Antibody Fv design against a Chitinophagaceae peptidylprolyl isomerase

Target, a peptidylprolyl isomerase from Chitinophagaceae (possibly one domain of it): MLVANNTIVSLRYVMKNDAGEIMEDNTNTAPYNYLHGSGNLMPALEDAMTGLSKGEAKTFSIADKLLNGIFHFDVIIDDVRPASAKEIASGFPAKKITTDDCGTDCCC

Starting Fv, numbered sequentially along each chain: VH: EVQLQESGPSLVKPSQTLSLTCSVTGDSIKDDEWSWIRKFPGNKLEYMGYIEGLIFINYHPSLKSRISITRDTSKNQYYLQLNSVTTEDTATYYCASGFYGVWGAGTTVTVSS VL: DIVLTQSPATLSVTPGDSVSLSCRASQSVDKDLHWYQQKSHESPRLLIKYASERLSGIPSRFSGSGSGTDFTLSINSVETEDFGMYFCQQEWSKHWTFGGGTKLEIK

This is the structural model for those sequences.
């Protein structure tokens, strides 16, 4: 499965500024999940990850006008799966929506 | 317990950039959705946008060309910048946590020449 | 964007009356609809999440119902502290939106 529009991507990364200072690092926490192509991620970061597969790593740099700088990324794709129709319509991964639907009224 | 406090200017001239700070206490800003909401005269609320970390960003489409939300985890603060303001940007601005459902007290900003 | 239409715009009542406030969504938001109260000079307070789940500390006279496009906030036996603005908000989509509000005022 390749990272593409309408896939749910599980992402780990380290983001550094040009001085080498770590700005963000989620490698020691749960991976972030997002819907690829939804506009929720920096466009250049989303573009750089397109076509990667589960377990792939990539190192690259992007320039961002809003953050006014050049940032260096080491990314790892933990998982890629197809998004459901509900996920595409909502823009969110199903975990949040599925948990809410099954609430305290689920007799399991 | 999580507390949020807005700070910044109460008066901004048209065409300038509005800059506000949200100071967060009681938890780290790393793991939540941190948002800005504003209330116009006439009691209409607008969700301006939110961030989660530096790379997950969601802005209201009408503001997309002139809004920026950023953070500084070392200060446990996040920020709003709104460029090219007009008198229609006069509002009370709130910062809020998505996870805790807690809002700041709000800060009133007037845009006037 | 998902438009939330609240009605009525203003509701004038006497304490002790029971009232219902309406919120209608332009498309289905399932149960991802929240209700807020805002009194004068205060920040908004979340009352009901996910259409019907009352938050801890919110009086039982407040209740919410609905799903899809039609939602109702009910207040049984309005008290003087209940007067103020009430807003609905959807979080079904990533572009969260608010309704225009209902002002609950003393008659």
């Amino acid at each position: 499965m390749l990272v593409a529009n309408n896939t749910i991507v599980s992402l780990r990364y380290v983001m550094k500024n040009d001085a080498g200072e770590i700005m963000e690092d989620n490698t020691n926490t749960a991976p972030y999940n997002y819907l690829h192509g939804s506009g929720n991620l920096m466009p250049a970061l989303e573009d750089a990850m397109t076509g990667l597969s589960k377990g792939e790593a990539k190192t690259f740099s992007i320039a961002d006008k809003l953050l006014n700088g050049i940032f260096h990324f080491d990314v790892i794709i933990d998982d890629v799966r197809p998004a459901s129709a509900k996920e595409i319509a909502s823009g969110f991964p199903a975990k949040k929506i599925t948990t809410d639907d099954c609430g305290t009224d689920c007799c399991c | 317990e999580v507390q949020l406090q807005e700070s910044g200017p109460s008066l901004v001239k048209p065409s300038q950039t509005l800059s506000l700070t949200c100071s967060v206490t009681g938890d780290s800003i790393k793991d939540d959705e941190w948002s800005w909401i504003r209330k116009f005269p006439g009691n209409k609320l607008e969700y301006m946008g939110y961030i989660e970390g530096l790379i997950f960003i969601n802005y209201h489409p009408s503001l997309k060309s002139r809004i920026s939300i950023t953070r500084d985890t070392s200060k446990n603060q996040y920020y709003l910048q709104l460029n090219s303001v007009t008198t229609e940007d006069t509002a009370t601005y709130y910062c809020a946590s998505g996870f805790y459902g807690v809002w700041g007290a709000g800060t009133t900003v007037t845009v006037s020449s | 964007d998902i438009v939330l239409t609240q009605s009525p715009a203003t509701l004038s009542v006497t304490p002790g009356d029971s009232v219902s406030l309406s919120c209608r969504a332009s498309q289905s938001v399932d149960k991802d609809l929240h209700w807020y109260q805002q009194k004068s000079h205060e920040s908004p307070r979340l009352l009901i999440k996910y259409a019907s789940e009352r938050l801890s500390g919110i009086p039982s006279r407040f209740s919410g119902s609905g799903s899809g496009t039609d939602f109702t906030l009910s207040i049984n036996s309005v008290e003087t502290e209940d007067f103020g603005m009430y807003f609905c908000q959807q979080e079904w989509s990533k572009h969260w939106t608010f309704g225009g509000g209902t002002k609950l005022e003393i008659k």

All structures here, and every verdict on whether binding rises, falls or holds, are computed rather than measured.

Round 1. The replacements are L to Y at heavy-chain position 54, D to E at light-chain position 30 and K to I at light-chain position 94. Predicted binding is much stronger than for the starting design, and this variant becomes the incumbent. Where the start has no reliable pose, heavy-chain Y54 in CDR-H2 now rests on target M15, M23 and E24 and hydrogen-bonds to E24 through backbone. Light-chain E30 in CDR-L1 forms a salt bridge with target K86. Light-chain I94 in CDR-L3 lies against target N40, G91 and F92, with a backbone-to-backbone hydrogen bond to S90. An aromatic ring suits methionines and an acid suits lysine, but no single replacement can be credited.

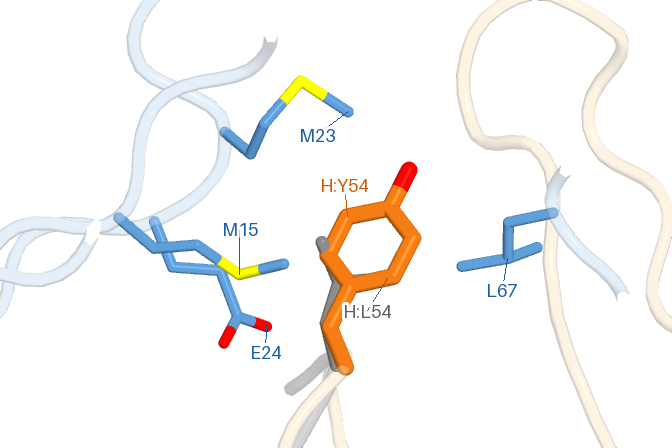
Heavy-chain L54Y beside target M15, M23, E24 and L67, with the old side chain gray, the new one orange and target residues blue. Here and below, any dashes link polar atoms that lie close in one sampled model; some don't hold up in repeat predictions, and the text doesn't count them.

Round 2. S to F at light-chain position 93 is predicted to strengthen binding, and it is carried forward. The serine in CDR-L3 only grazes target S90 and F92, whereas the phenylalanine settles against S90. Heavy-chain I57 also gains a backbone hydrogen bond to target N40. The larger ring probably covers surface that serine leaves open.

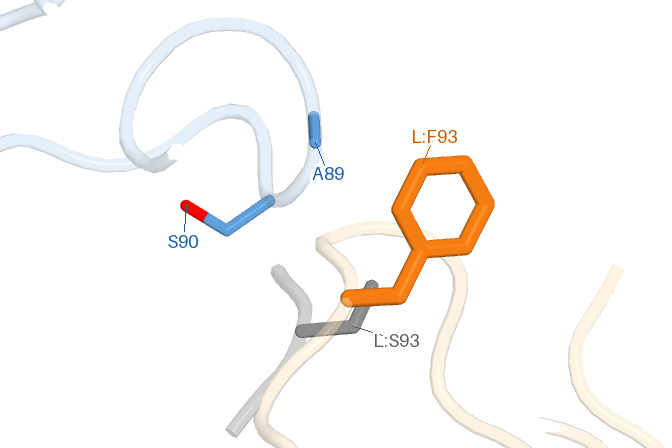
Light-chain S93F with target A89 and S90.

Round 3. Three heavy-chain replacements come together in CDR-H2: E to D at position 52, G to F at position 53 and F to D at position 56. Computed binding goes down sharply, so the incumbent stays. In the incumbent, heavy-chain E52 has no lasting contact, G53 just brushes target E24, and F56 lies against target Y32, N40 and L41. The variant has no reliable pose. A charge in place of the packed ring could be responsible, as could bulk in place of glycine.

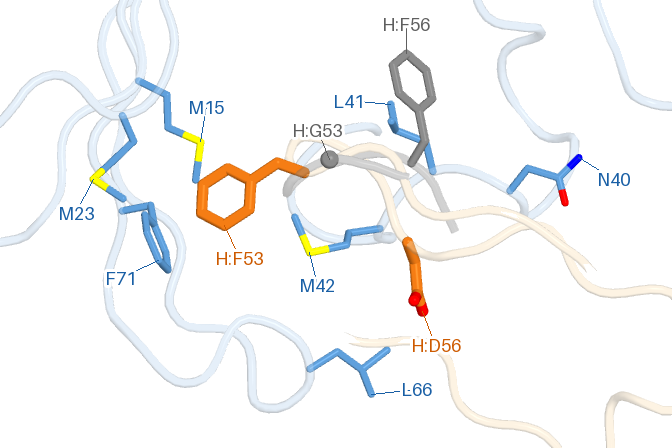
Heavy-chain F56D and G53F near target M15, M23, N40, L41 and M42.

Round 4. The light chain takes D to M at position 32, Y to N at position 50 and W to Y at position 92. Predicted binding is essentially unchanged, and the incumbent is kept. Light-chain positions 32 (CDR-L1) and 50 (CDR-L2) make no steady target contact before or after. In CDR-L3, W92 touches target A89 and S90, and Y92 retains only S90. A smaller aromatic seems adequate there, at least in this combination.

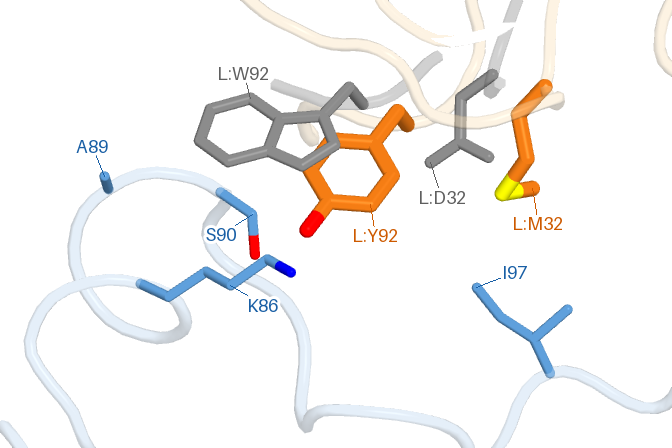
Light-chain W92Y and D32M with target K86, A89, S90 and I97.

Round 5. This round combines Y to F at heavy-chain position 50, F to S at heavy-chain position 56 and D to E at light-chain position 32. The variant is expected to be a much weaker binder and is dropped. No dependable pose emerges. Phenylalanine lacks the hydroxyl with which heavy-chain Y50, in CDR-H2, can hydrogen-bond to target N40, and serine cannot match the packing of heavy-chain F56. Either loss is a likelier cause than the change at light-chain D32, which has no steady contact.

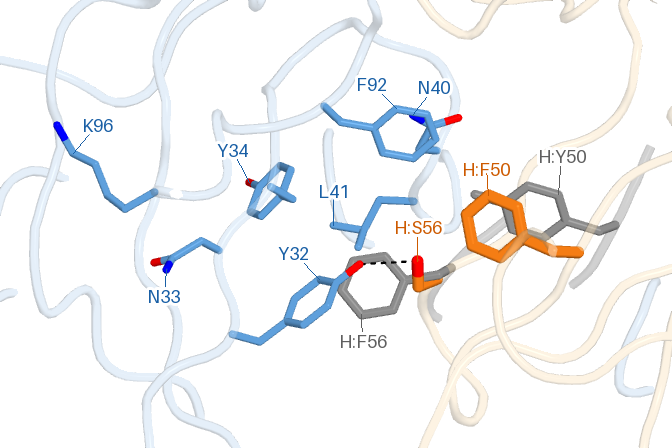
Heavy-chain F56S and Y50F among target Y32, Y34, N40, L41 and F92.

Round 6. With I to Y at heavy-chain position 57, predicted binding is weaker, and the isoleucine stays. This CDR-H2 residue hydrogen-bonds through backbone to target N40 and packs against L41 and M42. Tyrosine keeps the backbone-to-backbone bond and the M42 contact, but loses L41 and the other bonding to N40. Heavy-chain Y50 also lets go of N40. New packing of heavy-chain I55 on target M42 and F56 on target Y34 does not compensate, which suggests that the ring shifts the loop unfavorably.

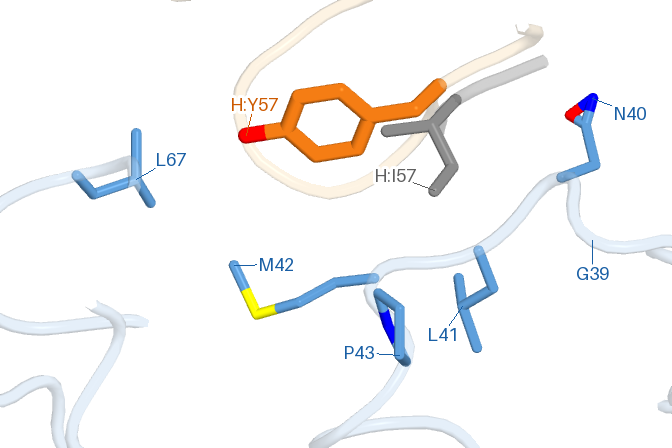
Heavy-chain I57Y beside target N40, L41, M42 and P43.

Round 7. The heavy chain receives Y to F at position 50, G to D at position 53 and I to V at position 57. The result is far inferior by the score and is set aside. It yields no trustworthy pose. Heavy-chain position 50 loses its hydroxyl, position 57 offers less surface to target L41 and M42, and position 53 brings an acid close to target E24, where it may be repelled. Their effects cannot be separated.

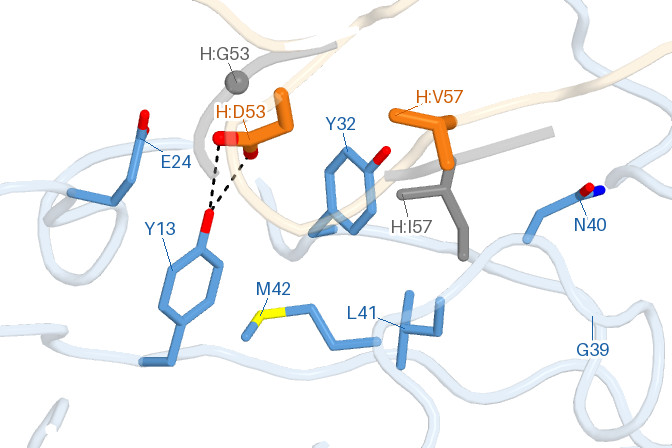
Heavy-chain I57V and G53D with target E24, N40, L41 and M42.

Round 8. W to Y at light-chain position 96 makes computed binding go up, and the variant is the new incumbent. Both rings, at the end of CDR-L3, pack against target F92. The smaller one may fit more comfortably, but the contacts do not explain the gain.

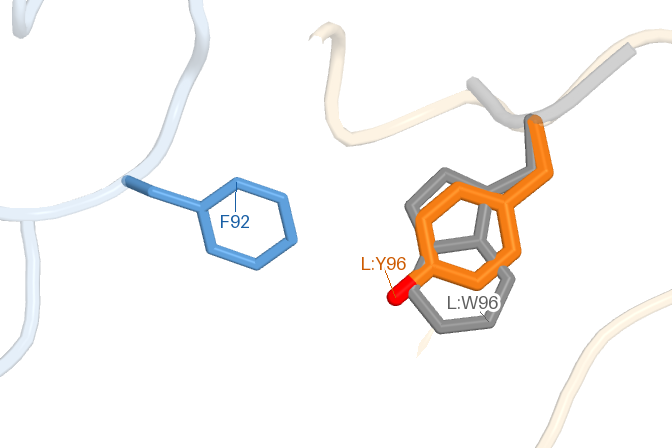
Light-chain W96Y next to target F92.

Round 9. I to Y at heavy-chain position 57 is tried on the new incumbent. It is predicted to weaken binding greatly and is not kept. Here the isoleucine packs against target P43 and L66, and tyrosine trades both for M42. Of the bonding to target N40, only the backbone-to-backbone link survives. Heavy-chain I55 picks up target M42, while heavy-chain F56 slips off N40. Both backgrounds suggest that the branched aliphatic side chain fits better than the ring.

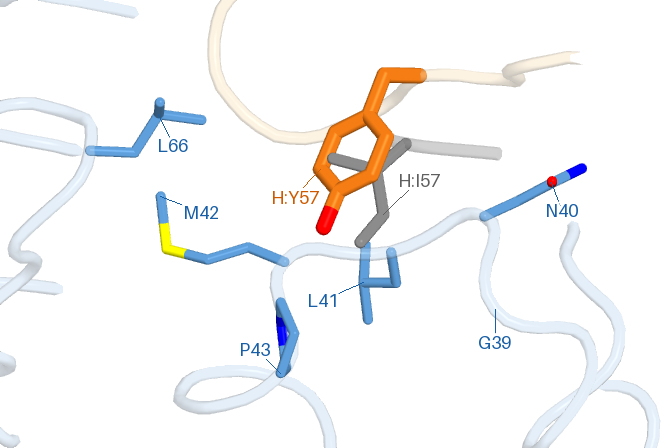
Heavy-chain I57Y with target N40, M42, P43 and L66.

Round 10. After I to N at light-chain position 94, computed binding falls steeply, and the incumbent stands. The isoleucine packs against target N40, G91 and F92 while its backbone pairs with S90. With asparagine, the complex cannot be placed reliably. The two side chains are similar in size, so the loss of nonpolar surface is a likely cause.

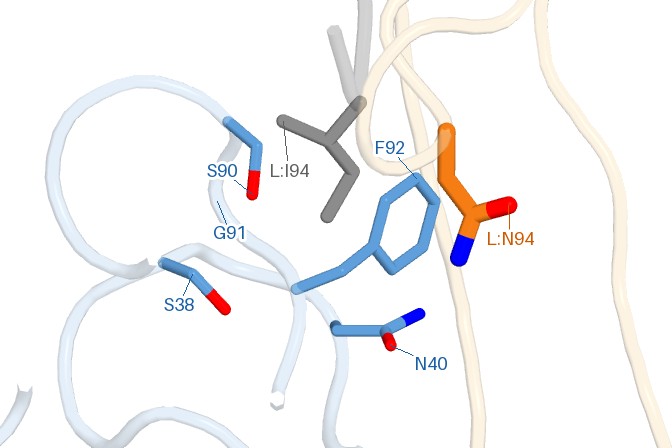
Light-chain I94N laid onto the earlier design's pose, with target S38, N40, S90, G91 and F92.

Round 11. I to Q at light-chain position 94 gives a variant that is inferior by the score, so isoleucine remains. Glutamine preserves the backbone bond to target S90 and the packing on G91 and F92, and it hydrogen-bonds to N40 and the backbone of S38. Heavy-chain N58 gains a hydrogen bond to target N40, and heavy-chain R71 a salt bridge with target E24. However, heavy-chain Y50 loses its bond to N40, as does one backbone link from heavy-chain I57. Glutamine's longer chain may rescue packing that asparagine cannot, while its amide disturbs the bonding around N40.

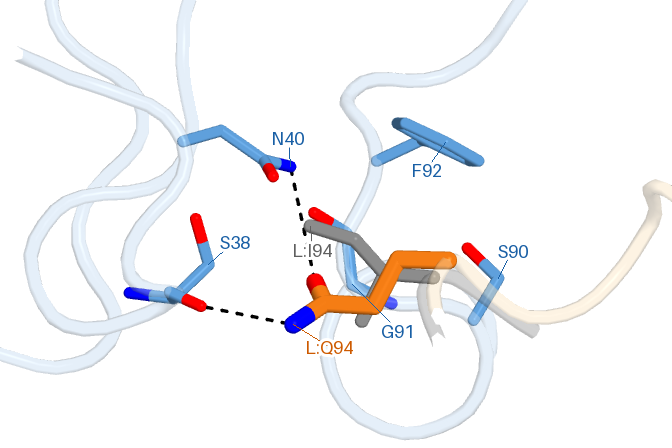
Light-chain I94Q among target S38, N40, S90, G91 and F92.

Round 12. Y to W at heavy-chain position 50 is expected to give a weaker binder and is not adopted. Tryptophan packs against target F92 but gives up the tyrosine's hydrogen bond to N40. Heavy-chain I57 loses a backbone bond to N40 too, and light-chain F93 loses touch with target A89. Extra aromatic contact apparently cannot replace a well-placed hydroxyl.

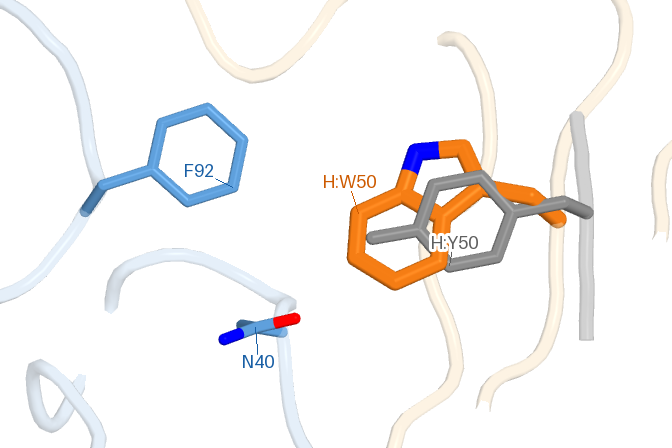
Heavy-chain Y50W with target N40 and F92.

Round 13. F to Y at light-chain position 93 leaves computed binding about level, and the incumbent is retained. Either ring lies against target A89 and S90, and the added hydroxyl finds no partner on the target. Elsewhere, heavy-chain S68 gains contact with target L66 and heavy-chain F56 loses contact with target N40. The ring itself seems to be what counts.

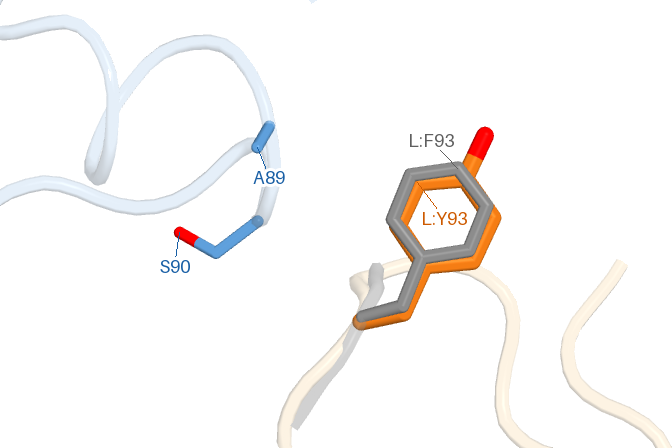
Light-chain F93Y beside target A89 and S90.

Round 14. The heavy-chain replacements are Y to T at position 50, Y to F at position 54 and I to D at position 55. Predicted binding is far weaker, and none is carried forward. The variant has no well-defined pose. In the incumbent, heavy-chain Y54 covers target M15, M23, E24 and L67, while I55 nestles among target Y13, L41, L45 and F73 and pairs its backbone with M42. Aspartate would be costly in such hydrophobic surroundings, though the lost tyrosines may also contribute.

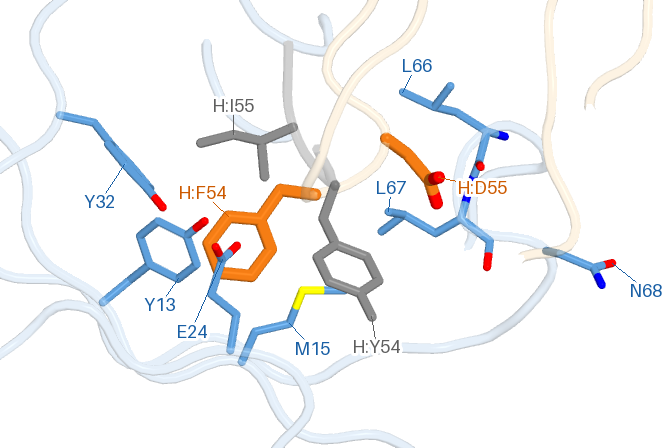
Heavy-chain Y54F and I55D laid onto the earlier design's pose, with target Y13, M15, E24, L66 and L67.

Round 15. Y to V at heavy-chain position 50 is predicted to weaken binding by a wide margin, so tyrosine stays. Valine makes no steady target contact, and the hydrogen bond to target N40 disappears. Heavy-chain F56 also loses target L41, heavy-chain I57 a backbone bond to N40, and light-chain F93 its contact with target A89. The drop exceeds that with tryptophan, suggesting that both the ring and the hydroxyl help.

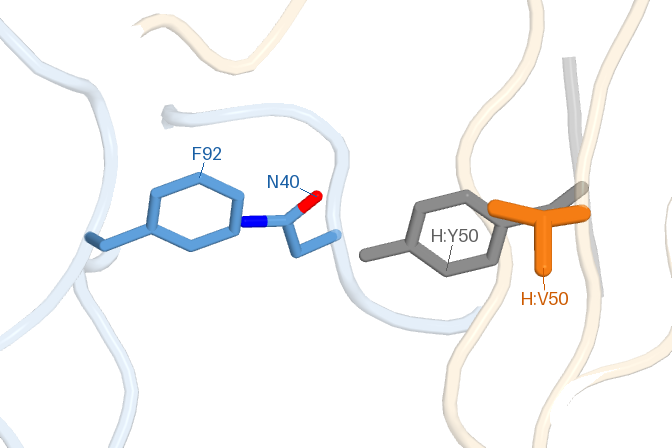
Heavy-chain Y50V near target N40 and F92.

Round 16. This variant carries I to N at heavy-chain position 55, F to K at heavy-chain position 56 and I to T at light-chain position 94. It is far inferior by the score, and the incumbent holds. No reliable pose is found. Each replacement puts a polar or charged group where a hydrophobic side chain meets the target, around L41 for the heavy chain and F92 for the light chain. The individual costs are unknown.

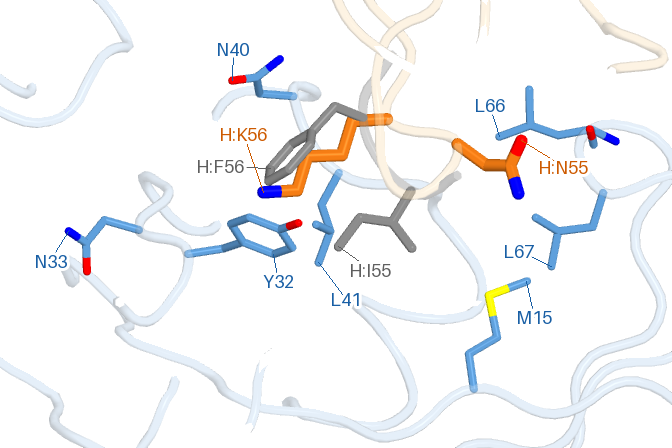
Heavy-chain I55N and F56K laid onto the earlier design's pose, with target M15, Y32, N40, L41 and L67.

The best design overall is the incumbent from round 8, with heavy-chain L54Y and light-chain D30E, S93F, K94I and W96Y. Its interface is modelled with confidence, and its predicted binding is much stronger than that of the start.

Final Fv: VH: EVQLQESGPSLVKPSQTLSLTCSVTGDSIKDDEWSWIRKFPGNKLEYMGYIEGYIFINYHPSLKSRISITRDTSKNQYYLQLNSVTTEDTATYYCASGFYGVWGAGTTVTVSS VL: DIVLTQSPATLSVTPGDSVSLSCRASQSVEKDLHWYQQKSHESPRLLIKYASERLSGIPSRFSGSGSGTDFTLSINSVETEDFGMYFCQQEWFIHYTFGGGTKLEIK

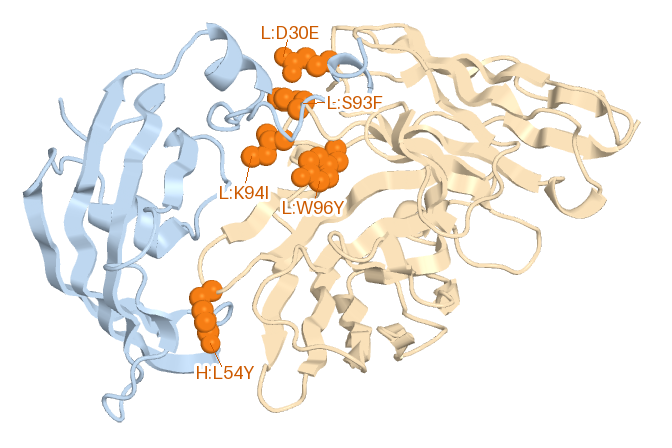
The whole final complex, with the target pale blue, the binder pale orange and side chains that differ from the start as orange spheres.

Against this target, the predictions favor a largely hydrophobic CDR-H2 and CDR-L3 that meet around target N40. In the heavy chain, they favor tyrosine at position 50 to hydrogen-bond with N40, and isoleucine over tyrosine at 57, where the backbone also bonds to N40. Heavy-chain Y54 on the target methionines, I55 in the hydrophobic patch around target L41 and F56 against target Y32 carry much of the packing, although none was changed alone. Heavy-chain I51 and framework T70 add contacts with target L66 and K65.

In the light chain, the predictions favor isoleucine at 94 and tyrosine at 96 against target F92, and either phenylalanine or tyrosine at 93 over target A89 and S90, alongside an aromatic at 92. Light-chain E30 pairs with target K86, though its own contribution is untested. The changes to avoid are polar side chains at light-chain 94, probably polar or charged ones at heavy-chain 55 and 56, and any that break the hydrogen bonds to target N40, even when they add contacts elsewhere.